# Antibody Fv substitutions against a GST N-terminal domain-containing protein

Target, a GST N-terminal domain-containing protein from the Parcubacteria group (possibly one domain of it): MLTLYLQPFCHYCERVLRFISEHELSVHTKDISREASVATELIALGGKRQVPYLIDETAGVSMYESADIIEYLKTHYVH

Starting Fv, numbered sequentially along VH and along VL: VH: EVQLVESGGGLVQPGGSLRLSCAASGYTFSKYYMHWVRQAPGKGLEWVGYNFLRFGLENYNEKFKGRFTISSDKSKNTAYLQMNSLRAEDTAVYYCSRSEFVPGLDYWGQGTLVTVSS VL: DIQMTQSPSSLSASVGDRVTITCRASQAIDDYLAWYQQKPGKAPKLLIYSASNLQTGVPSRFSGSGSGTDFTLTISSLQPEDFATYYCQELYSSPFTFGQGTKVEIK

Modelled complex:
């Protein structure tokens, strides 16, 4: 299961969302701008209040940085 | 052609409810943000909220949270704004509007007038 | 909440004039700003997205500039069809706030 922490219209988040949309990937999203508890959760998981942040629960992998996220998705989820 | 058409506006008493519809065509409905924006007569624009079906995103102007609910029916390419506990200050033209991933609401409907009057 | 303050609230100008409208955000919003034109009885129309990018179909006399807190919409040579009210909007942080509007009247 893929989860992406994001903020709408954030330039780097939108790059990841565009990639996900273009390749029709399945991802759950969590919006840190909607509730403070989501931002607190992100900090607890990743260590800083920064988006985008990806968790691949099945693979036990997580990462910041839109470029790294896109490369990870491309390598593991796109043919 | 991208088209957005609002409907469902009208006269309603204070404390009443009304559901607005926004019929969309000419694009893949679920892959864009759908916003609601209102404008009281002679006043400026006020953002109400959005949803984005592809990613299950939604957000509300806290001013309206608890009274207004945004939903969609993907099979009908239609967004809805459910308005409850209406007040006189909710009198406005309500627009639906679309955005992609960049900061800008690129297509707008013609608007539908809601009048809340005793 | 981010507050967007437009200046001026209204102006009158002649055809051919250069018109400048400013929008100030109460906090930094990078380039997450849009400009809209609204004519009486009509829906708003997107002019500028991401602070400086001209929307398809919008005349090149419209331009946007700025980032951070201070933004400008410029009409290089005002035309009769530019009579309208202009709004900025931030799309940085919910709620996505509009400026109060600037009414442009043509003499």
């Amino acid at each position: 299961m893929l989860t992406l922490y994001l903020q709408p219209f954030c330039h780097y988040c939108e790059r990841v969302l565009r990639f996900i949309s273009e390749h029709e990937l399945s991802v759950h999203t969590k919006d840190i701008s909607r509730e403070a508890s989501v931002a607190t959760e992100l900090i607890a998981l990743g260590g800083k209040r920064q988006v985008p942040y990806l968790i691949d629960e099945t693979a036990g992998v997580s990462m910041y940085e839109s470029a790294d996220i896109i490369e990870y998705l491309k390598t593991h989820y796109v043919h | 052609e991208v088209q957005l058409v609002e409907s469902g506006g009208g006269l309603v008493q204070p404390g009443g409810s009304l559901r607005l519809s926004c019929a969309a065509s000419g694009y893949t409905f679920s892959k864009y943000y759908m916003h609601w924006v209102r404008q009281a007569p002679g006043k400026g624009l006020e953002w109400v909220g959005y949803n984005f079906l592809r990613f299950g995103l939604e957000n509300y102007n806290e001013k309206f949270k608890g009274r207004f609910t945004i939903s969609s029916d993907k099979s009908k390419n239609t967004a809805y704004l459910q308005m409850n506990s209406l007040r006189a200050e909710d009198t406005a033209v309500y627009y639906c509007s679309r955005s992609e991933f960049v900061p800008g609401l690129d297509y707008w409907g013609q608007g539908t007038l809601v009048t809340v009057s005793s | 909440d981010i507050q967007m303050t437009q200046s001026p609230s209204s102006l009158s100008a002649s055809v051919g004039d250069r018109v400048t409208i400013t929008c100030r955000a109460s906090q930094a919003i990078d380039d997450y700003l849009a400009w809209y034109q609204q004519k009486p009885g009509k829906a708003p129309k997107l002019l500028i997205y991401s602070a400086s990018n001209l929307q398809t179909g919008v005349p090149s006399r419209f331009s946007g500039s700025g980032s951070g807190t201070d933004f400008t919409l410029t009409i290089s040579s005002l035309q009769p069809e530019d009579f309208a009210t202009y709004y900025c909007q931030e799309l940085y942080s919910s709620p996505f706030t509009f400026g109060q509007g600037t009414k442009v009247e043509i003499k």

All structures and binding effects here are model predictions, and experiments might show otherwise.

## The VH loops and their VL neighbours

Would VH Tyr50Ser, Phe101Arg and Val102Tyr with VL Tyr32Phe bind any differently from the template (the best design so far, initially the starting Fv)?

Result: Yes, far more weakly, by prediction. The variant cannot be placed reliably on the target. In the template, VH Tyr50 rests on target Pro8, VH Phe101 covers the helix residues Glu14, Leu17 and Arg18, and VL Tyr32 hydrogen-bonds to the backbone of target Phe9 and His11. Losing two rings and a hydroxyl may be costly, but no single substitution can be blamed.

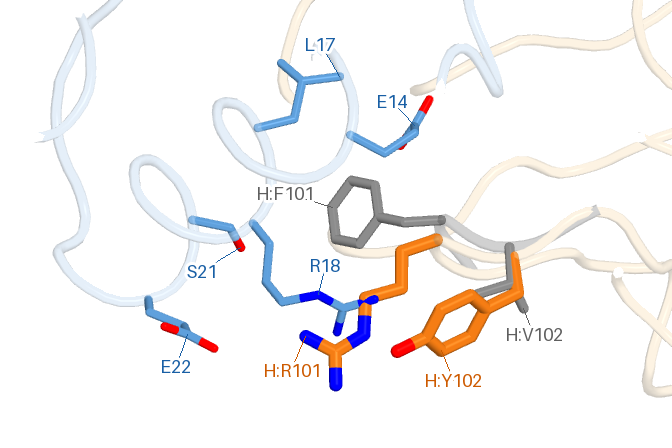
VH Phe101Arg and Val102Tyr on the earlier pose near target Glu14, Leu17 and Arg18, with old side chains gray, new ones orange and target residues blue. These views use one predicted model apiece and draw its polar contacts as dashes; the text counts only contacts that most of the models share.

Is the variant with VH Tyr33Trp, Arg54Leu, Glu58Ile and Glu100Asp worth pursuing?

Result: No, it is predicted to bind worse. VH Trp33 loses the tyrosine's hold on target Pro8 and Phe9, and VH Leu54 trades a hydrogen bond to the Leu25 backbone for contact with Ser21. Salt bridges to target Arg34 and Arg18 also go, since VH Ile58 is uncharged and the shorter Asp100 merely grazes the target. Any of these may contribute.

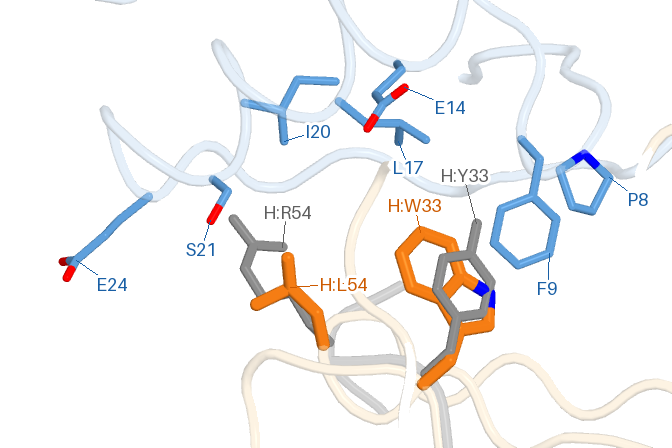
VH Arg54Leu and Tyr33Trp near target Pro8, Phe9 and Ser21.

Is VH His35Met harmful or helpful?

Result: Helpful, the prediction suggests, and this variant becomes the template. Both side chains lie against target Phe9, but flexible, nonpolar methionine may fit that ring better than polar histidine. Elsewhere, VH Lys31 gains a salt bridge with target Glu24.

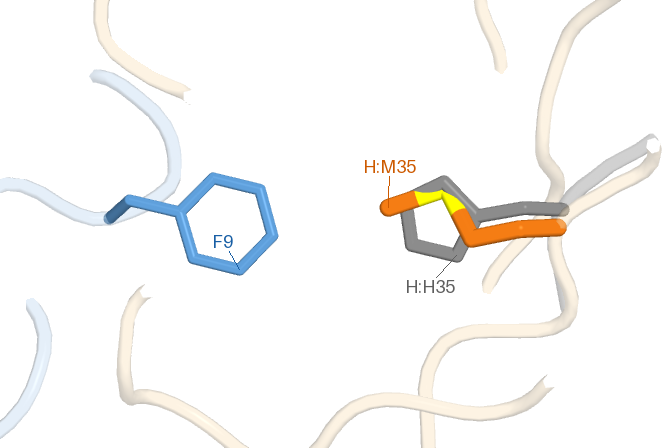
VH His35Met beside target Phe9.

Is the VH Phe101Ile version a better binder than the template?

Result: No, it is predicted to be much poorer. The phenylalanine spans target Glu14, Leu17 and Arg18, whereas isoleucine reaches only Glu14. The VH Lys31 salt bridge is also lost, along with VH Phe55's contact with target Val27 and VL Tyr32's hydrogen bond to the Cys10 backbone. This helix face seems to need a broad ring, beyond mere hydrophobicity.

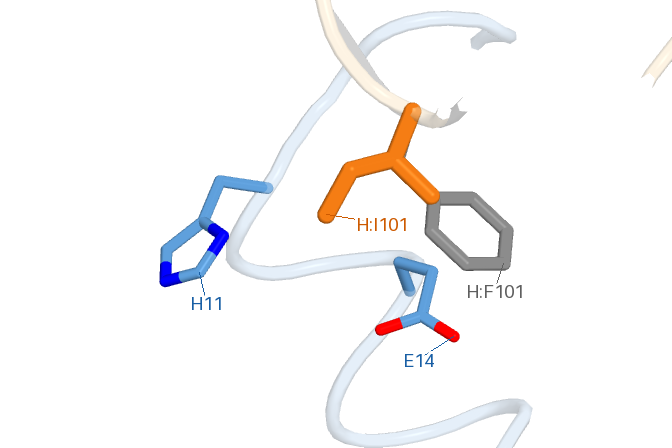
VH Phe101Ile near target His11 and Glu14, with the old binder laid onto the new pose.

Do VH Tyr33His and Glu58Ser with VL Tyr32His and Phe96Leu bring about stronger binding?

Result: No, predicted binding weakens greatly, and no dependable pose emerges. In the template, VH Tyr33, VL Tyr32 and VL Phe96 all touch target Phe9, while VH Glu58 pairs with Arg34. Smaller side chains and a missing charge may undermine both sites at once.

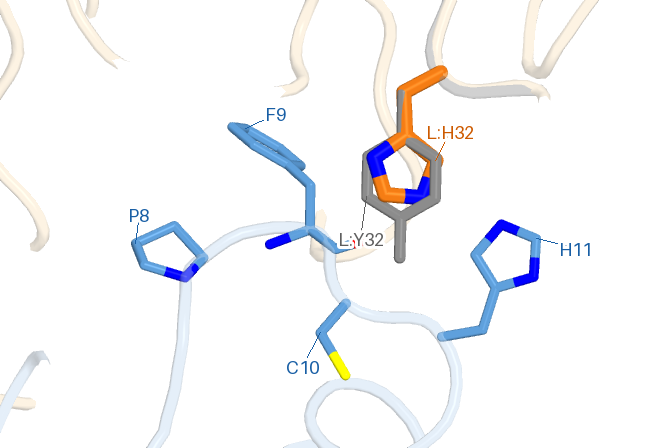
VL Tyr32His on the earlier pose beside target Pro8, Phe9, Cys10 and His11.

Would VH Tyr50Asp leave the binder holding the target any differently?

Result: Yes, far more weakly in the model. The tyrosine only brushes target Pro8 and Asp31, and aspartate makes no lasting contact. VH Phe55 also loses target Val27, and VL Tyr32 loses its bond to the Cys10 backbone. So light a contact hardly explains the drop; perhaps the ring supports its neighbours, or the new charge sits poorly near target Asp31.

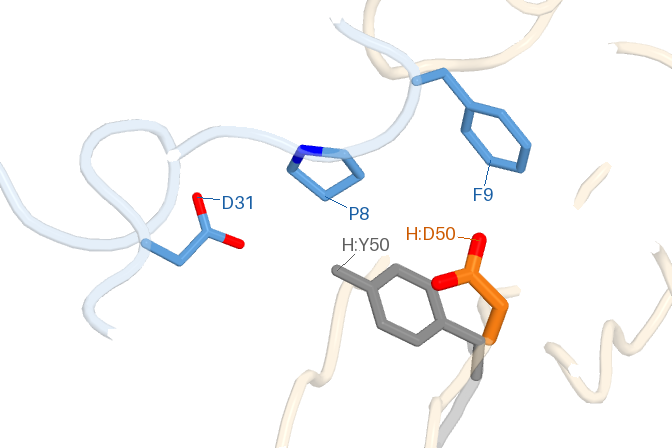
VH Tyr50Asp near target Pro8, Phe9 and Asp31.

## The CDR3 loops

Is the VL Leu91Trp variant worth pursuing?

Result: Yes, it is predicted to bind far better and becomes the template. Like leucine, tryptophan lies against target Phe9, but its indole offers a larger aromatic face. Around it, VH Tyr33 now touches and hydrogen-bonds to target Glu14, and VH Tyr50 settles onto Pro8. VH Ser99 and VL Tyr32 give up contact with Phe9, and the latter loses its Cys10 bond. The gain may come from this wider rearrangement as well as from the ring.

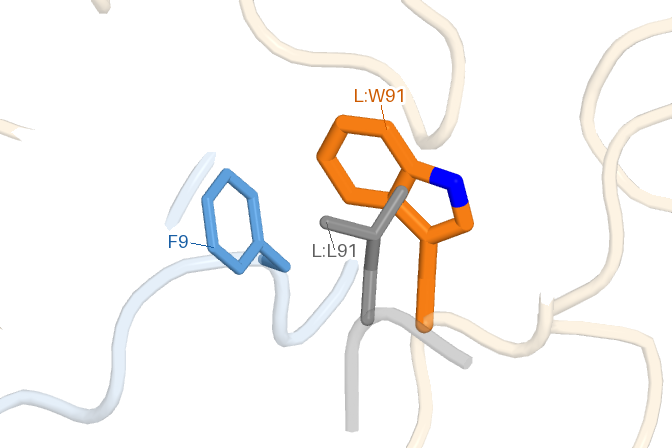
VL Leu91Trp beside target Phe9.

Is combining VH Ser99Ala and Glu100Ser with VL Ser94Thr and Phe96Leu harmful or helpful?

Result: Helpful, according to the model, and all four enter the template. VH Ser100 gives up the glutamate's salt bridge and backbone hydrogen bond with target Arg18, so that pairing appears dispensable here. VH 99 has no stable contact before or after, VL Thr94 grazes target Phe9, and VL Leu96 still packs against it. These contacts do not explain the gain, and no one substitution can take the credit.

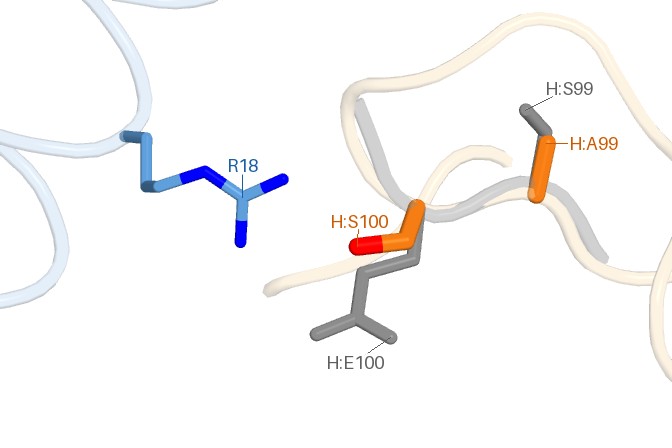
VH Glu100Ser and Ser99Ala near target Arg18.

## VH CDR1, CDR2 and the surrounding loops

Is the VH Tyr33Phe version a better binder than the template?

Result: No, its predicted binding is far poorer. The ring keeps target Phe9 and picks up Pro8, but loses both its packing and its hydrogen bond with Glu14. VH Lys31, Phe55 and Leu57 lose target Glu24, Val27 and Leu6, respectively, although VL Tyr92 gains a backbone hydrogen bond to Gln7. Only a hydroxyl is removed, so its bond to Glu14 probably helps position the binder.

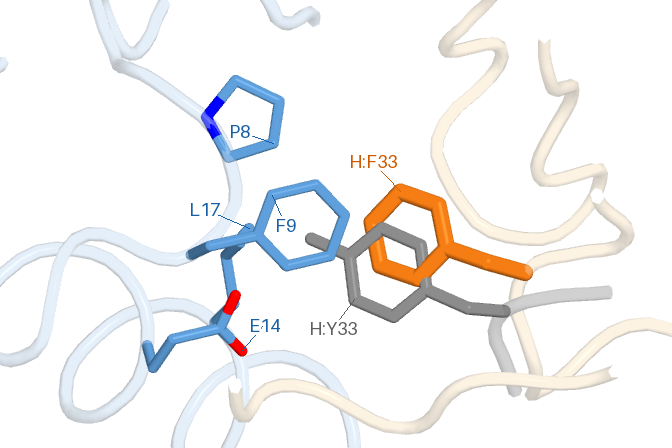
VH Tyr33Phe among target Pro8, Phe9, Glu14 and Leu17.

Do VH Phe55Ile and Ser100Trp with VL Trp91Arg and Thr94Ala bring about stronger binding?

Result: No, computed binding falls steeply, and the pose is uncertain. In the template, VH Phe55 nestles among target Leu17, Ile20, Ser21, Val27 and Thr29, a largely nonpolar patch between helix and strand. Isoleucine may underfill it, while VL Arg91 puts a charge where an indole meets target Phe9. The other two positions have only glancing contacts in the template, and the effects cannot be separated.

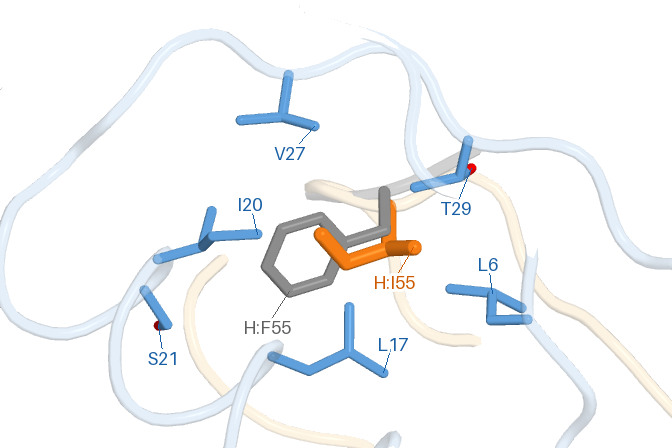
VH Phe55Ile near target Leu17, Ile20, Val27 and Thr29.

Would VH Tyr50Leu change how well the binder holds the target?

Result: Yes, it is expected to bind far more weakly. Tyrosine now covers target Pro8 and Phe9, while leucine retains only Phe9. VL Thr94 gains packing on Phe9, but VH Phe101 loses target Glu14, VH Pro103 loses His11, and VH Glu58 loses a backbone hydrogen bond with Arg34. Since both leucine and aspartate fare badly, the missing tyrosine is a likelier common cause than charge.

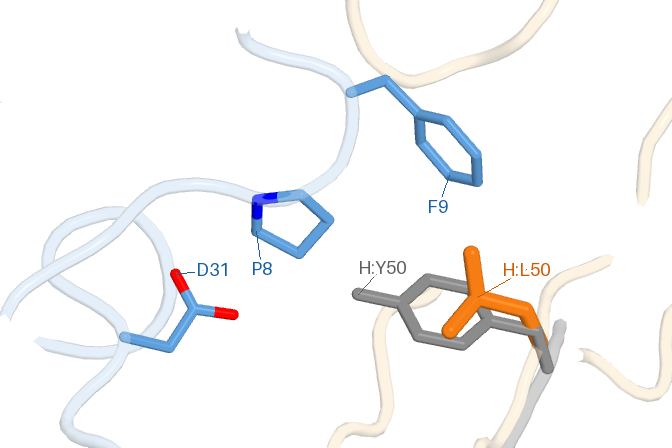
VH Tyr50Leu near target Pro8, Phe9 and Asp31.

Is the variant with VH Tyr33Asn, Leu57Pro and Ser100Thr plus VL Ser50Val worth pursuing?

Result: No, it is predicted to bind much worse and has no trustworthy pose. Asparagine is probably too short to link target Phe9 and Glu14 as VH Tyr33 does. Proline replaces the leucine resting on target Leu6 and could distort CDR2. The two serines hardly touch the target, and the individual effects remain unknown.

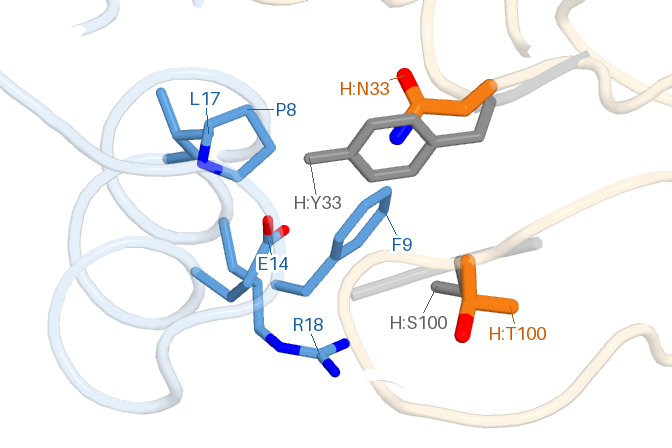
VH Tyr33Asn and Ser100Thr on the earlier pose near target Phe9, Glu14 and Arg18.

Is combining VH Phe55His and Asn59Gln with VL Tyr32Phe and Ser50Met harmful or helpful?

Result: Very harmful, the model suggests, with no settled placement on the target. Histidine keeps a ring at VH 55 but brings polarity to the patch around target Leu17 and Ile20. VL Phe32 lacks the hydroxyl that likely bonds to the target's His11 backbone. Either could matter, as could the two more peripheral substitutions.

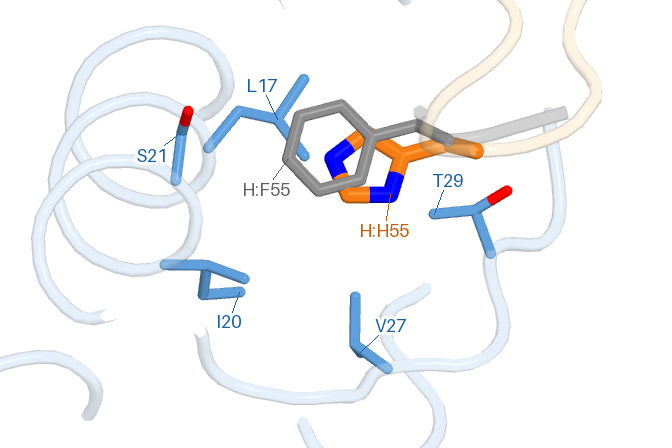
VH Phe55His on the earlier pose among target Leu17, Ile20, Ser21, Val27 and Thr29.

Is the version with VH Tyr33Leu and Phe55Leu plus VL Tyr32His and Leu96Trp a better binder than the template?

Result: No, it is computed to be far poorer, and its pose is unreliable. VH Leu33 cannot hydrogen-bond to target Glu14 through its side chain, VH Leu55 offers the nonpolar patch less surface, and VL His32 has less reach toward target His11. VL Trp96 may also crowd target Phe9. These are possibilities, since all four change together.

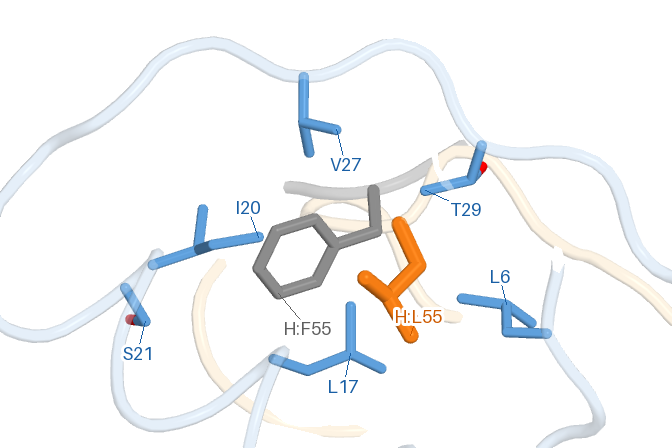
VH Phe55Leu on the earlier pose near target Leu17, Ile20, Val27 and Thr29.

Do VH Tyr33Met, Tyr50Phe and Phe55Ser with VL Leu96Tyr bring about stronger binding?

Result: No, modelled binding weakens sharply, leaving no credible pose. Three of the substitutions alter residues that surround target Phe9, one of them removing the hydroxyl that bonds to Glu14. The fourth leaves only a small serine to face target Leu17 and Ile20. This variant cannot show whether phenylalanine alone would serve at VH 50.

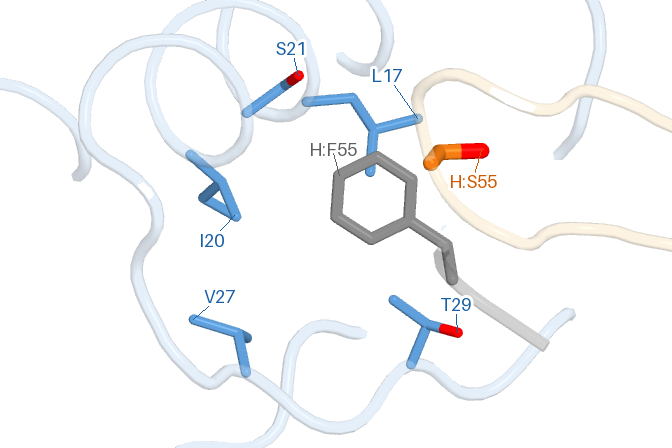
VH Phe55Ser near target Leu17, Ile20, Ser21, Val27 and Thr29.

Would VH Phe55Asn make the binder hold the target any differently?

Result: Yes, far more weakly, as predicted by the model. Asparagine keeps neither the phenylalanine's packing nor its backbone hydrogen bond with target Thr29, and the binder shifts. VH Arg54 now pairs with target Glu14, VH Ala99 meets Phe9, and VH Phe101 forms a backbone bond with Cys10, but VH Tyr33 loses Glu14 and VH Lys31 loses Glu24. The phenylalanine thus appears to anchor the pose, consistent with every other substitution tried there.

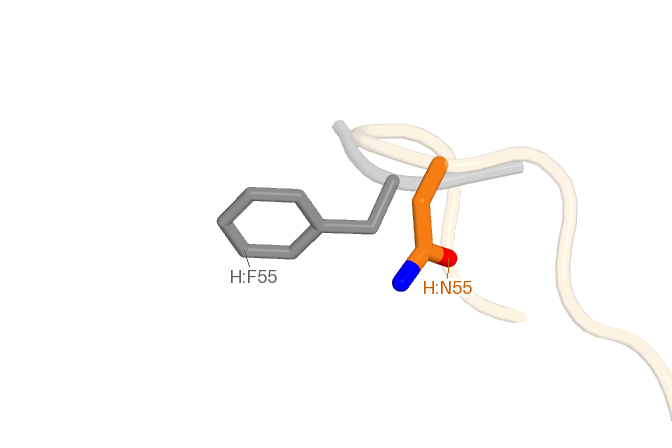
VH Phe55Asn with the old binder laid onto the new pose, and no target residue near enough to draw.

## The whole interface

The best design carries VH His35Met, Ser99Ala and Glu100Ser with VL Leu91Trp, Ser94Thr and Phe96Leu. It is predicted to bind far better than the starting Fv, and its interface is modelled with confidence.

Its sequence: VH: EVQLVESGGGLVQPGGSLRLSCAASGYTFSKYYMMWVRQAPGKGLEWVGYNFLRFGLENYNEKFKGRFTISSDKSKNTAYLQMNSLRAEDTAVYYCSRASFVPGLDYWGQGTLVTVSS VL: DIQMTQSPSSLSASVGDRVTITCRASQAIDDYLAWYQQKPGKAPKLLIYSASNLQTGVPSRFSGSGSGTDFTLTISSLQPEDFATYYCQEWYSTPLTFGQGTKVEIK

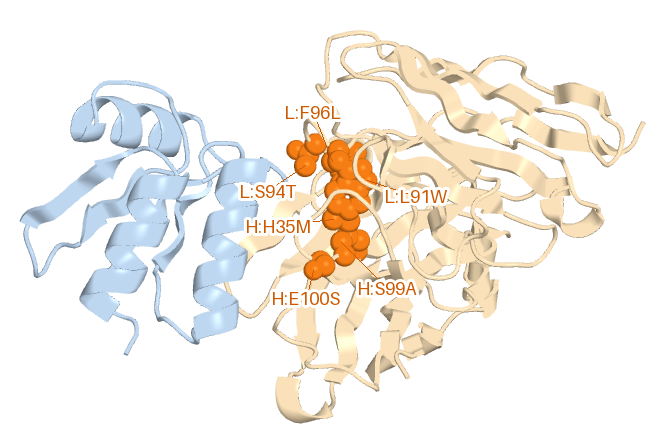
The final complex, with the target pale blue, the binder pale orange and side chains that differ from the start as orange spheres.

The predictions favor enclosing target Phe9 in aromatic and nonpolar side chains: tryptophan at VL 91, methionine at VH 35 and tyrosine at VH 50, with leucine accepted at VL 96. At VH 33 they favor tyrosine specifically, its ring on Phe9 and its hydroxyl toward target Glu14. They also favor phenylalanine at VH 55, for the patch around target Leu17, Ile20 and Val27, and at VH 101, for the helix face.

At the edges, the best design keeps VL Tyr32 and Asp31 on target His11, and salt bridges from VH Lys31 to Glu24 and VH Glu58 to Arg34, though none of these binder residues is tested alone. A salt bridge to target Arg18 appears optional. The predictions argue against removing the VH Tyr33 hydroxyl and against replacing the rings at VH 50, 55 or 101 with smaller side chains, whether polar or hydrophobic.